Designing a minibinder against a bacterial Aha1-like domain

How does a small protein grip a surface where greasy and charged groups lie side by side? Hydrophobic side chains reward burial, while charges and backbone groups need partners to replace the water they lose. Our target, a bacterial Activator of Hsp90 ATPase homologue 1/2-like C-terminal domain-containing protein, poses this problem across its strands and loops. Every structure and outcome here is computed, and none is measured.

Target: MSANIYQEVIIHSSPNSVYETLLNEQQFSEVTGGAPTKIVPEEGGHFSLFGGMIEGRTIELVANERIVQAWRAANWEPGVYSIAKFDIQTKGDETLLVFTHSGFPEEQKPHLEAGWHENYWLPLQKHLSE

Starting binder, 85 residues: MSKKKVIRIGKGGDDYLFTLIKYPDGRVVVVLDPDPDFEPTEEDKEIIKEGLEVLKEYIKELRSEKAKKRLTKRYEILKKLAKKQ

The starting design has no convincing predicted pose. Each variant is built on the current lead and compared with it, and all swaps are in the binder.

Variant 1. With p.Leu17Phe + p.Ile21Thr, the design ranks higher and becomes the current lead. A pose emerges in which Thr21, on the second strand, grazes target Tyr81 and Gly103, while Phe17, in a loop, finds no stable partner. Such sparse contacts do not explain the gain, and neither swap can claim it alone.

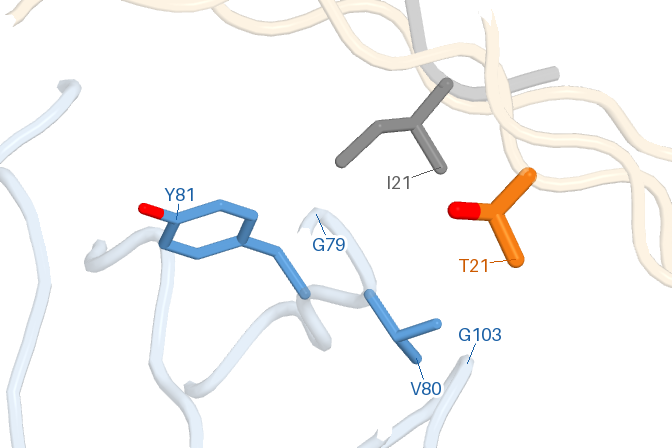
p.Ile21Thr near target Gly79, Val80, Tyr81 and Gly103, with the old side chain gray, the new one orange and target residues blue. The close-ups each come from a single predicted structure, whose polar contacts are dashed; a bond that most other predictions lack is treated as absent in the text.

Variant 2. p.Lys4Trp + p.Val29Tyr + p.Leu62Arg is predicted to bind much more weakly, with no reliable pose. In the lead, Lys4 skims target Val80 and Phe104 to Glu106, Val29 has no steady contact, and Leu62 rests against target Glu60. Added bulk may be responsible, but we cannot say where.

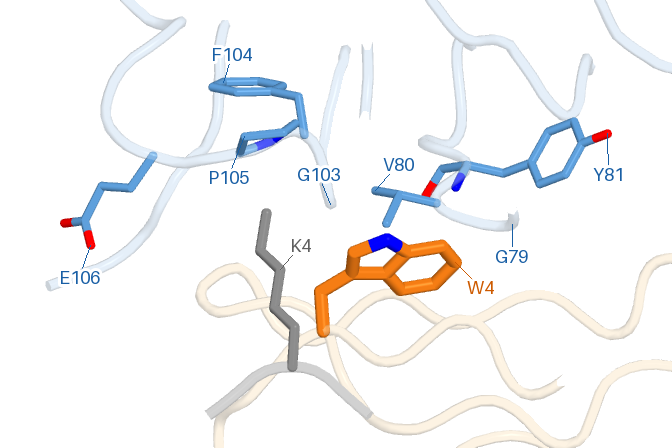
p.Lys4Trp overlaid on the earlier pose, near target Val80, Phe104, Pro105 and Glu106.

Variant 3. p.Lys4Ile + p.Thr19Ser + p.Leu32Gly outperforms the lead in silico, and all three swaps are kept. Thr19 packs against target Tyr81, whereas Ser19 hydrogen-bonds to the backbone of target Gly79, plausibly a good use of a small hydroxyl side chain. Ile4 touches the target only lightly, and position 32 stays unengaged. Binder Arg8, Phe17 and Tyr23 gain packing, while Ser64 and Ala67 lose hydrogen bonds to target Glu43.

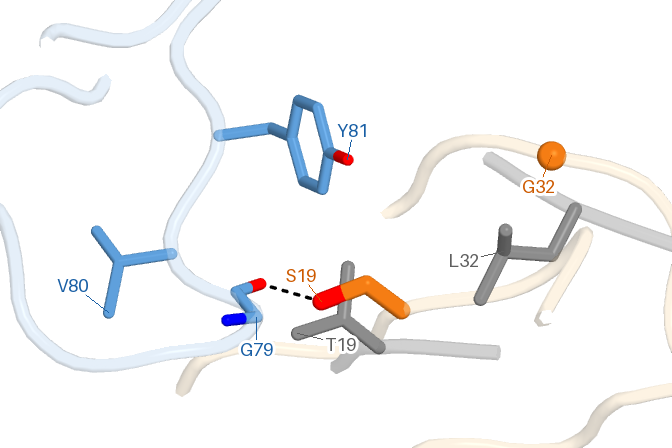
p.Thr19Ser and p.Leu32Gly with target Gly79, Val80 and Tyr81.

Variant 4. Under p.Phe17Val + p.Glu61Met, the modelled interface deteriorates sharply and no dependable pose remains. The swaps remove a ring lying against target Arg57 and a first-helix carboxylate forming a salt bridge with target Lys85. Either loss could matter.

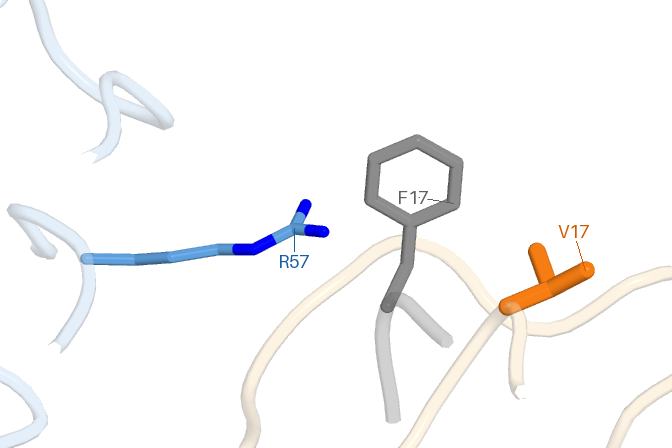
p.Phe17Val overlaid on the earlier pose, beside target Arg57.

Variant 5. p.Gly12Pro ranks far lower. Gly12, in a loop, has no steady target contact, and proline merely brushes target His46 and Tyr81. The contacts say little, but proline may forbid a backbone shape that glycine allows.

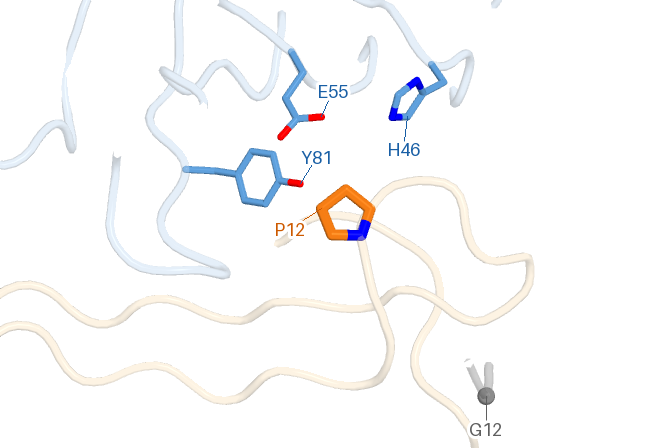
p.Gly12Pro near target His46, Glu55 and Tyr81, with the old binder overlaid on the new pose.

Variant 6. p.Arg8Val is predicted to be very harmful, and the pose becomes uncertain. From the first strand, Arg8 packs against target Pro78 and Gly79. Valine is probably too short to reach this loop.

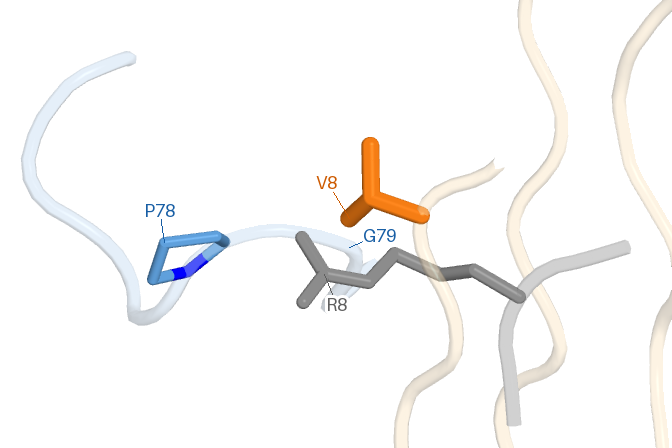
p.Arg8Val beside target Pro78 and Gly79.

Variant 7. p.Tyr23His underperforms badly in silico. Tyr23, on the second strand, covers target Gly103, Phe104 and Pro105 and hydrogen-bonds to the Gly103 backbone. Histidine sits against target Ser82, Ile83 and Gly103 without that bond, and binder Phe17 leaves target Arg57. The smaller ring apparently cannot supply both reach and coverage.

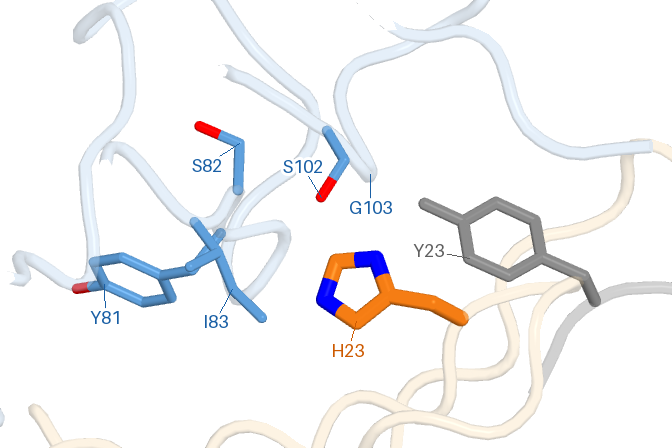
p.Tyr23His near target Ser82, Ile83 and Gly103, with the old binder overlaid on the new pose.

Variant 8. For p.Asp15Trp + p.Val31Met, predicted binding is much weaker and no clear pose is found. Asp15, in a loop, only grazes target Arg57, while Val31, on the third strand, sits against target Ala70 and Tyr81. Both replacements are larger, so crowding is possible at either site.

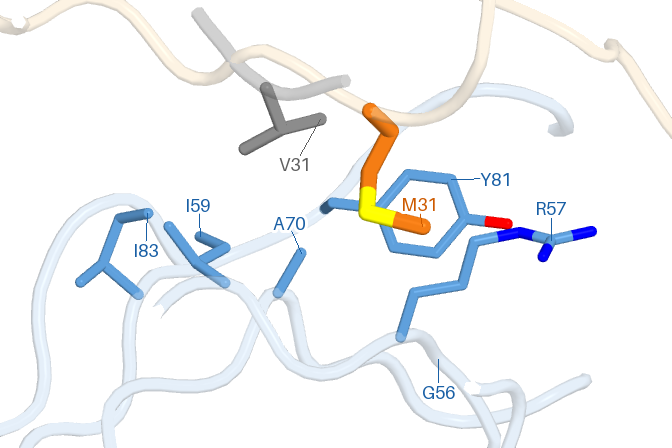
p.Val31Met among target Arg57, Ile59, Ala70, Tyr81 and Ile83.

Variant 9. p.Asp25Asn + p.Val31Ala + p.Arg70Ala ranks far below the lead. Asn25 removes a like-charge pairing with target Glu106 and just reaches target Ser2. Ala31 keeps target Tyr81 but loses Ala70, and binder position 70 gives up its hydrogen bond to the target Ile59 backbone. Binder Arg8 and Arg27 also lose contacts, so the cost cannot be assigned to one swap.

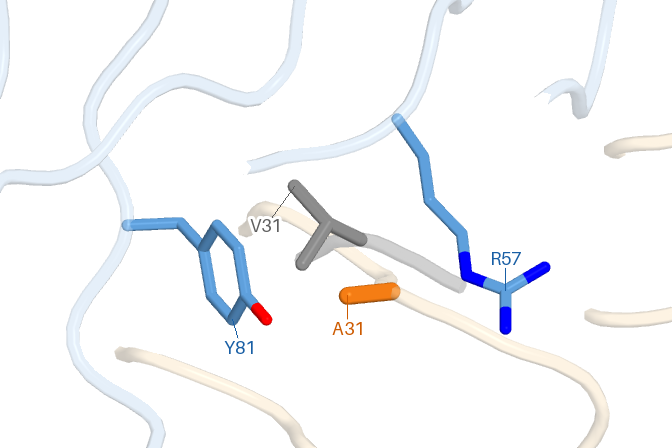
p.Val31Ala near target Arg57 and Tyr81, with the old binder overlaid on the new pose.

Variant 10. The modelled interface deteriorates severely with p.Asp15Glu + p.Thr21Gln + p.Tyr23Glu, leaving no credible pose. Position 15 has little contact to lose, but Thr21 packs against target Val80. Given variant 7, exchanging the Tyr23 ring for a carboxylate is a likely contributor.

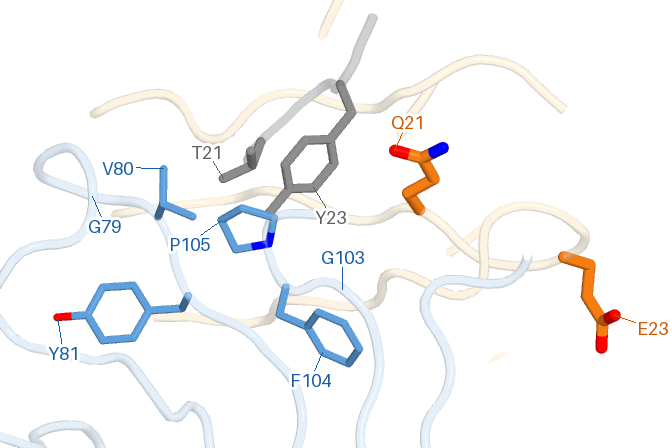
p.Tyr23Glu and p.Thr21Gln overlaid on the earlier pose, near target Val80, Gly103, Phe104 and Pro105.

Variant 11. p.Ser19Lys + p.Ser64Tyr + p.Ala67Arg is expected to bind far more weakly, and its placement is unresolved. In the lead, Ser19 bonds to target Gly79, and Ser64 and Ala67 nestle against target Glu60. These close approaches may leave no room for large side chains.

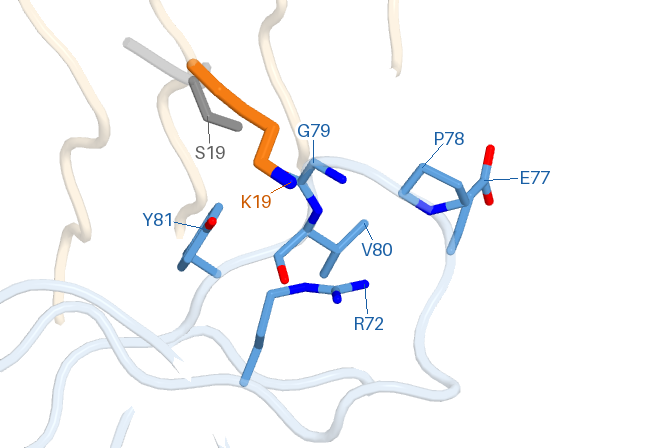
p.Ser19Lys overlaid on the earlier pose, near target Arg72, Glu77, Gly79 and Tyr81.

Variant 12. p.Arg70Val is predicted to be highly harmful, with no trustworthy pose. Arg70 extends from the second helix to hydrogen-bond with the target Ile59 backbone. Valine has no side-chain donor and suits helices less well, either of which could explain the result.

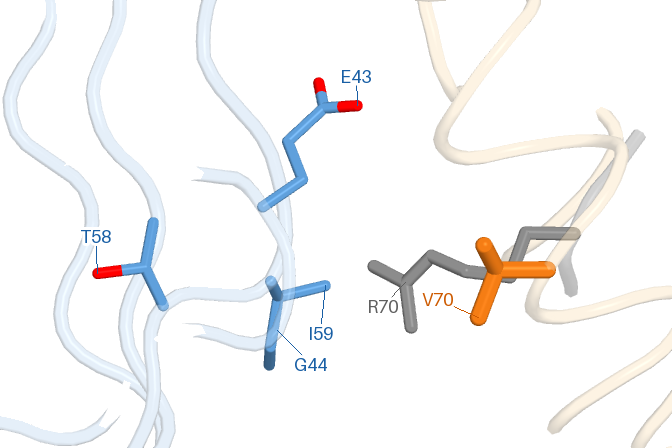
p.Arg70Val near target Glu43, Gly44, Thr58 and Ile59.

Variant 13. With p.Arg74Ser, the modelled interface improves greatly, giving a new lead. Neither residue at this second-helix position holds a steady target contact, so the effect seems indirect. Binder Ser64 and Ala67 regain their hydrogen bonds to target Glu43 and Lys66 packs against it, while Arg70 releases target Ile59. Perhaps removing a long, charged side chain lets the helix settle differently.

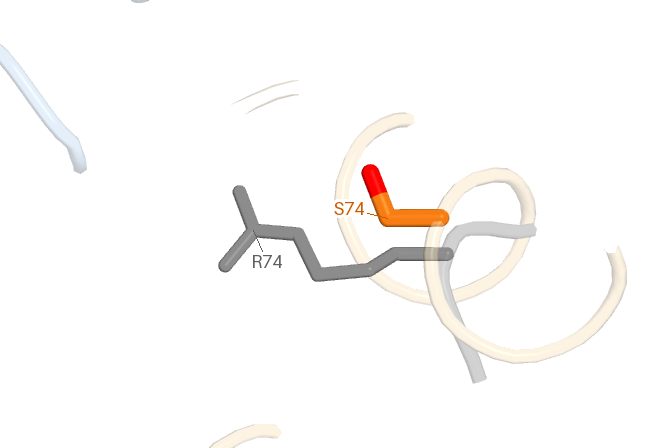
p.Arg74Ser, with no target residue near enough to draw.

Variant 14. p.Leu62Ile is predicted to bind more tightly and is carried forward. Both isomers pack against target Glu60 from the loop between the helices. Binder Arg63 now meets target Val62 and Arg70 bonds to the target Glu43 backbone, while Leu71 leaves target Ile59. Branching nearer the backbone may reposition these neighbours.

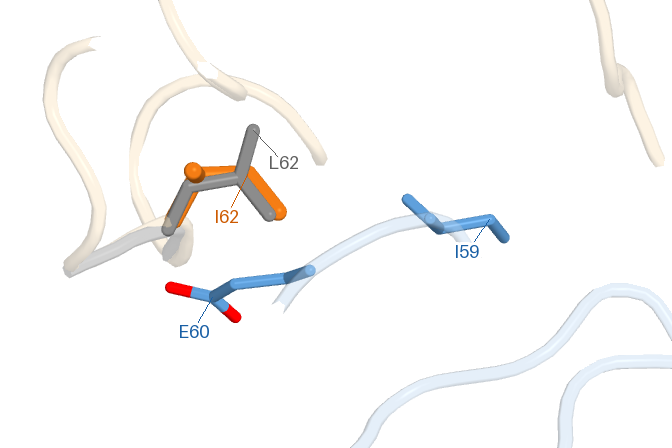
p.Leu62Ile beside target Ile59 and Glu60.

Variant 15. p.Ile4Gln + p.Ser64Thr + p.Lys66Arg underperforms heavily in silico. Gln4 keeps the same faint contacts, Thr64 trades a hydrogen bond to target Glu43 for one to Glu60, and Arg66 forms a salt bridge with Glu43. However, the pose moves: binder Arg8 loses target Pro78, Tyr23 loses Phe104, and Arg63 loses its salt bridge to Glu65. A new ion pair need not improve the whole interface.

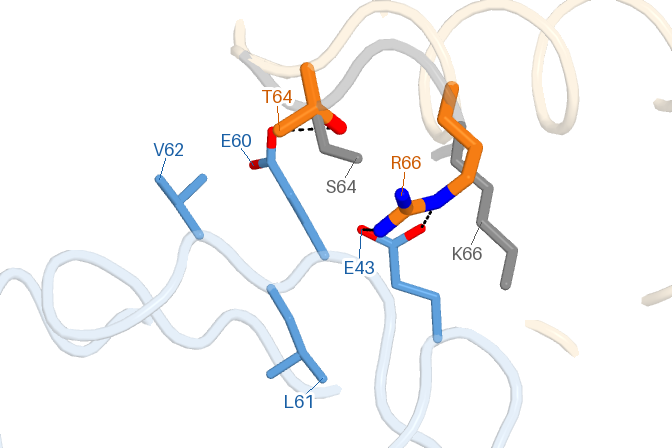
p.Ser64Thr and p.Lys66Arg with target Glu43, Glu60, Leu61 and Val62.

Variant 16. After p.Phe17Ala, the design ranks much lower. Phe17 by now packs against target Arg57 and Tyr81, whereas alanine scarcely reaches Arg57. Binder Ile4 gains target Pro105, but Arg70 loses its bond to Glu43. A broad ring presumably suits these flat guanidinium and aromatic partners, consistent with variant 4.

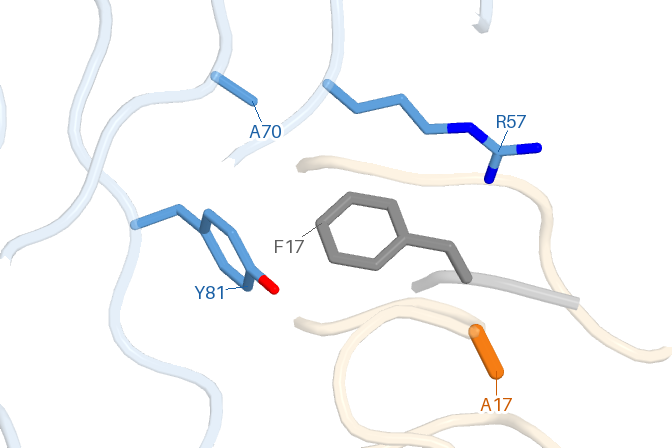
p.Phe17Ala near target Arg57, Ala70 and Tyr81.

Variant 17. p.Arg27Val + p.Val31Ile is predicted to be harmful. Both lie on the third strand. Val27 forfeits arginine's packing on target Ala3 and hydrogen bond to the Phe104 backbone, while Ile31 leaves target Ala70 and Tyr81 and only grazes Ile59. New packing by binder Val28 and Val30 apparently fails to compensate.

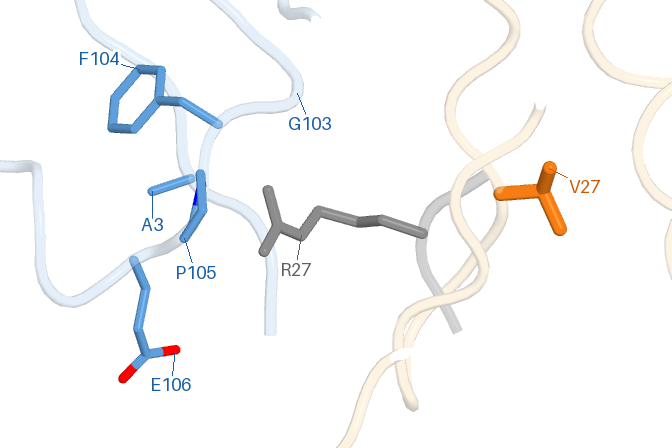
p.Arg27Val near target Ala3, Gly103, Phe104 and Pro105.

Variant 18. Predicted binding is far weaker for p.Val29Phe + p.Ser64Thr + p.Arg70Leu, which has no settled pose. In the lead, Val29 fits against target Ile83 and Gly103, and Ser64 and Arg70 both bond to target Glu43. Leucine cannot make that side-chain bond, echoing variant 12, though the other swaps may contribute.

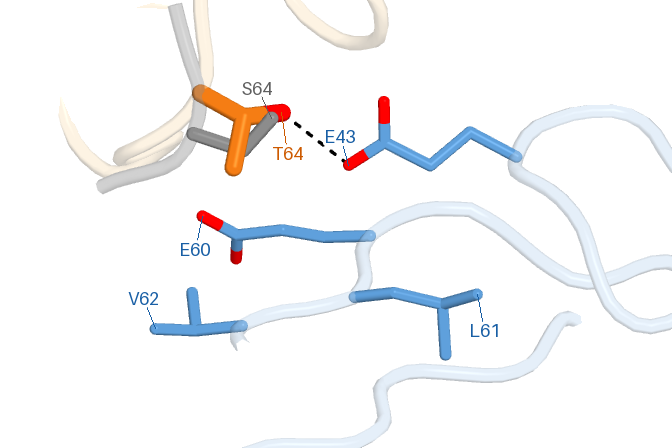
p.Ser64Thr near target Glu43, Glu60, Leu61 and Val62.

Variant 19. p.Asp25Gln ranks far lower. It removes the like charge near target Glu106, but glutamine only skims target Ala3 and the binder shifts. Despite new packing by Ile4 and Arg27, binder Arg8 loses target Pro78 and Gly79, and Phe17 loses Arg57. Aspartate may help shape its own loop, which would also fit variant 9.

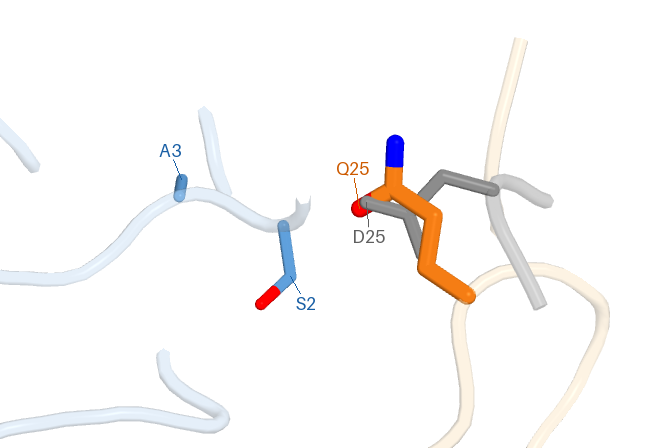
p.Asp25Gln near target Ser2 and Ala3, with the old binder overlaid on the new pose.

The best design is variant 14, carrying p.Lys4Ile + p.Leu17Phe + p.Thr19Ser + p.Ile21Thr + p.Leu32Gly + p.Leu62Ile + p.Arg74Ser. It ranks far above the start, with a confidently predicted interface.

Final binder: MSKIKVIRIGKGGDDYFFSLTKYPDGRVVVVGDPDPDFEPTEEDKEIIKEGLEVLKEYIKEIRSEKAKKRLTKSYEILKKLAKKQ

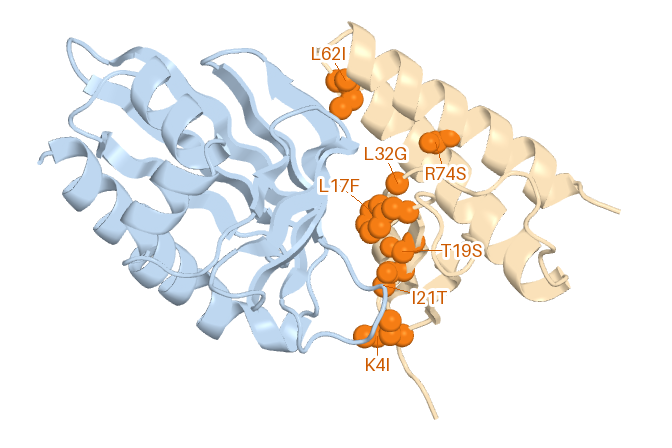
The final complex, with the target pale blue, the binder pale orange and side chains that differ from the start as orange spheres.

What does this target want? On the binder's sheet and adjoining loops, the predictions favor long Arg8 over target Pro78 and Gly79, aromatic Phe17 against target Arg57 and Tyr81, and Tyr23 across target Gly103 to Pro105. Single swaps support each. Grouped swaps suggest, less firmly, small hydroxyl residues at binder positions 19 and 21, compact valines at 29 and 31, and Arg27 reaching the target Phe104 backbone.

On the helical side, they favor Ile62 against target Glu60, Arg70 donating a hydrogen bond to the target backbone, and serine over arginine at 74. Small Ser64 and Ala67 bond to target Glu43, while binder Glu61 and Arg63 pair with target Lys85 and Glu65, though these contributions are never isolated.

The predictions argue against shrinking the two aromatic anchors, replacing Arg8 or Arg70 with valine, putting proline at 12 and, tentatively, adding bulk at close contacts. They also favor keeping binder Asp25, despite the like charge of target Glu106 beside it.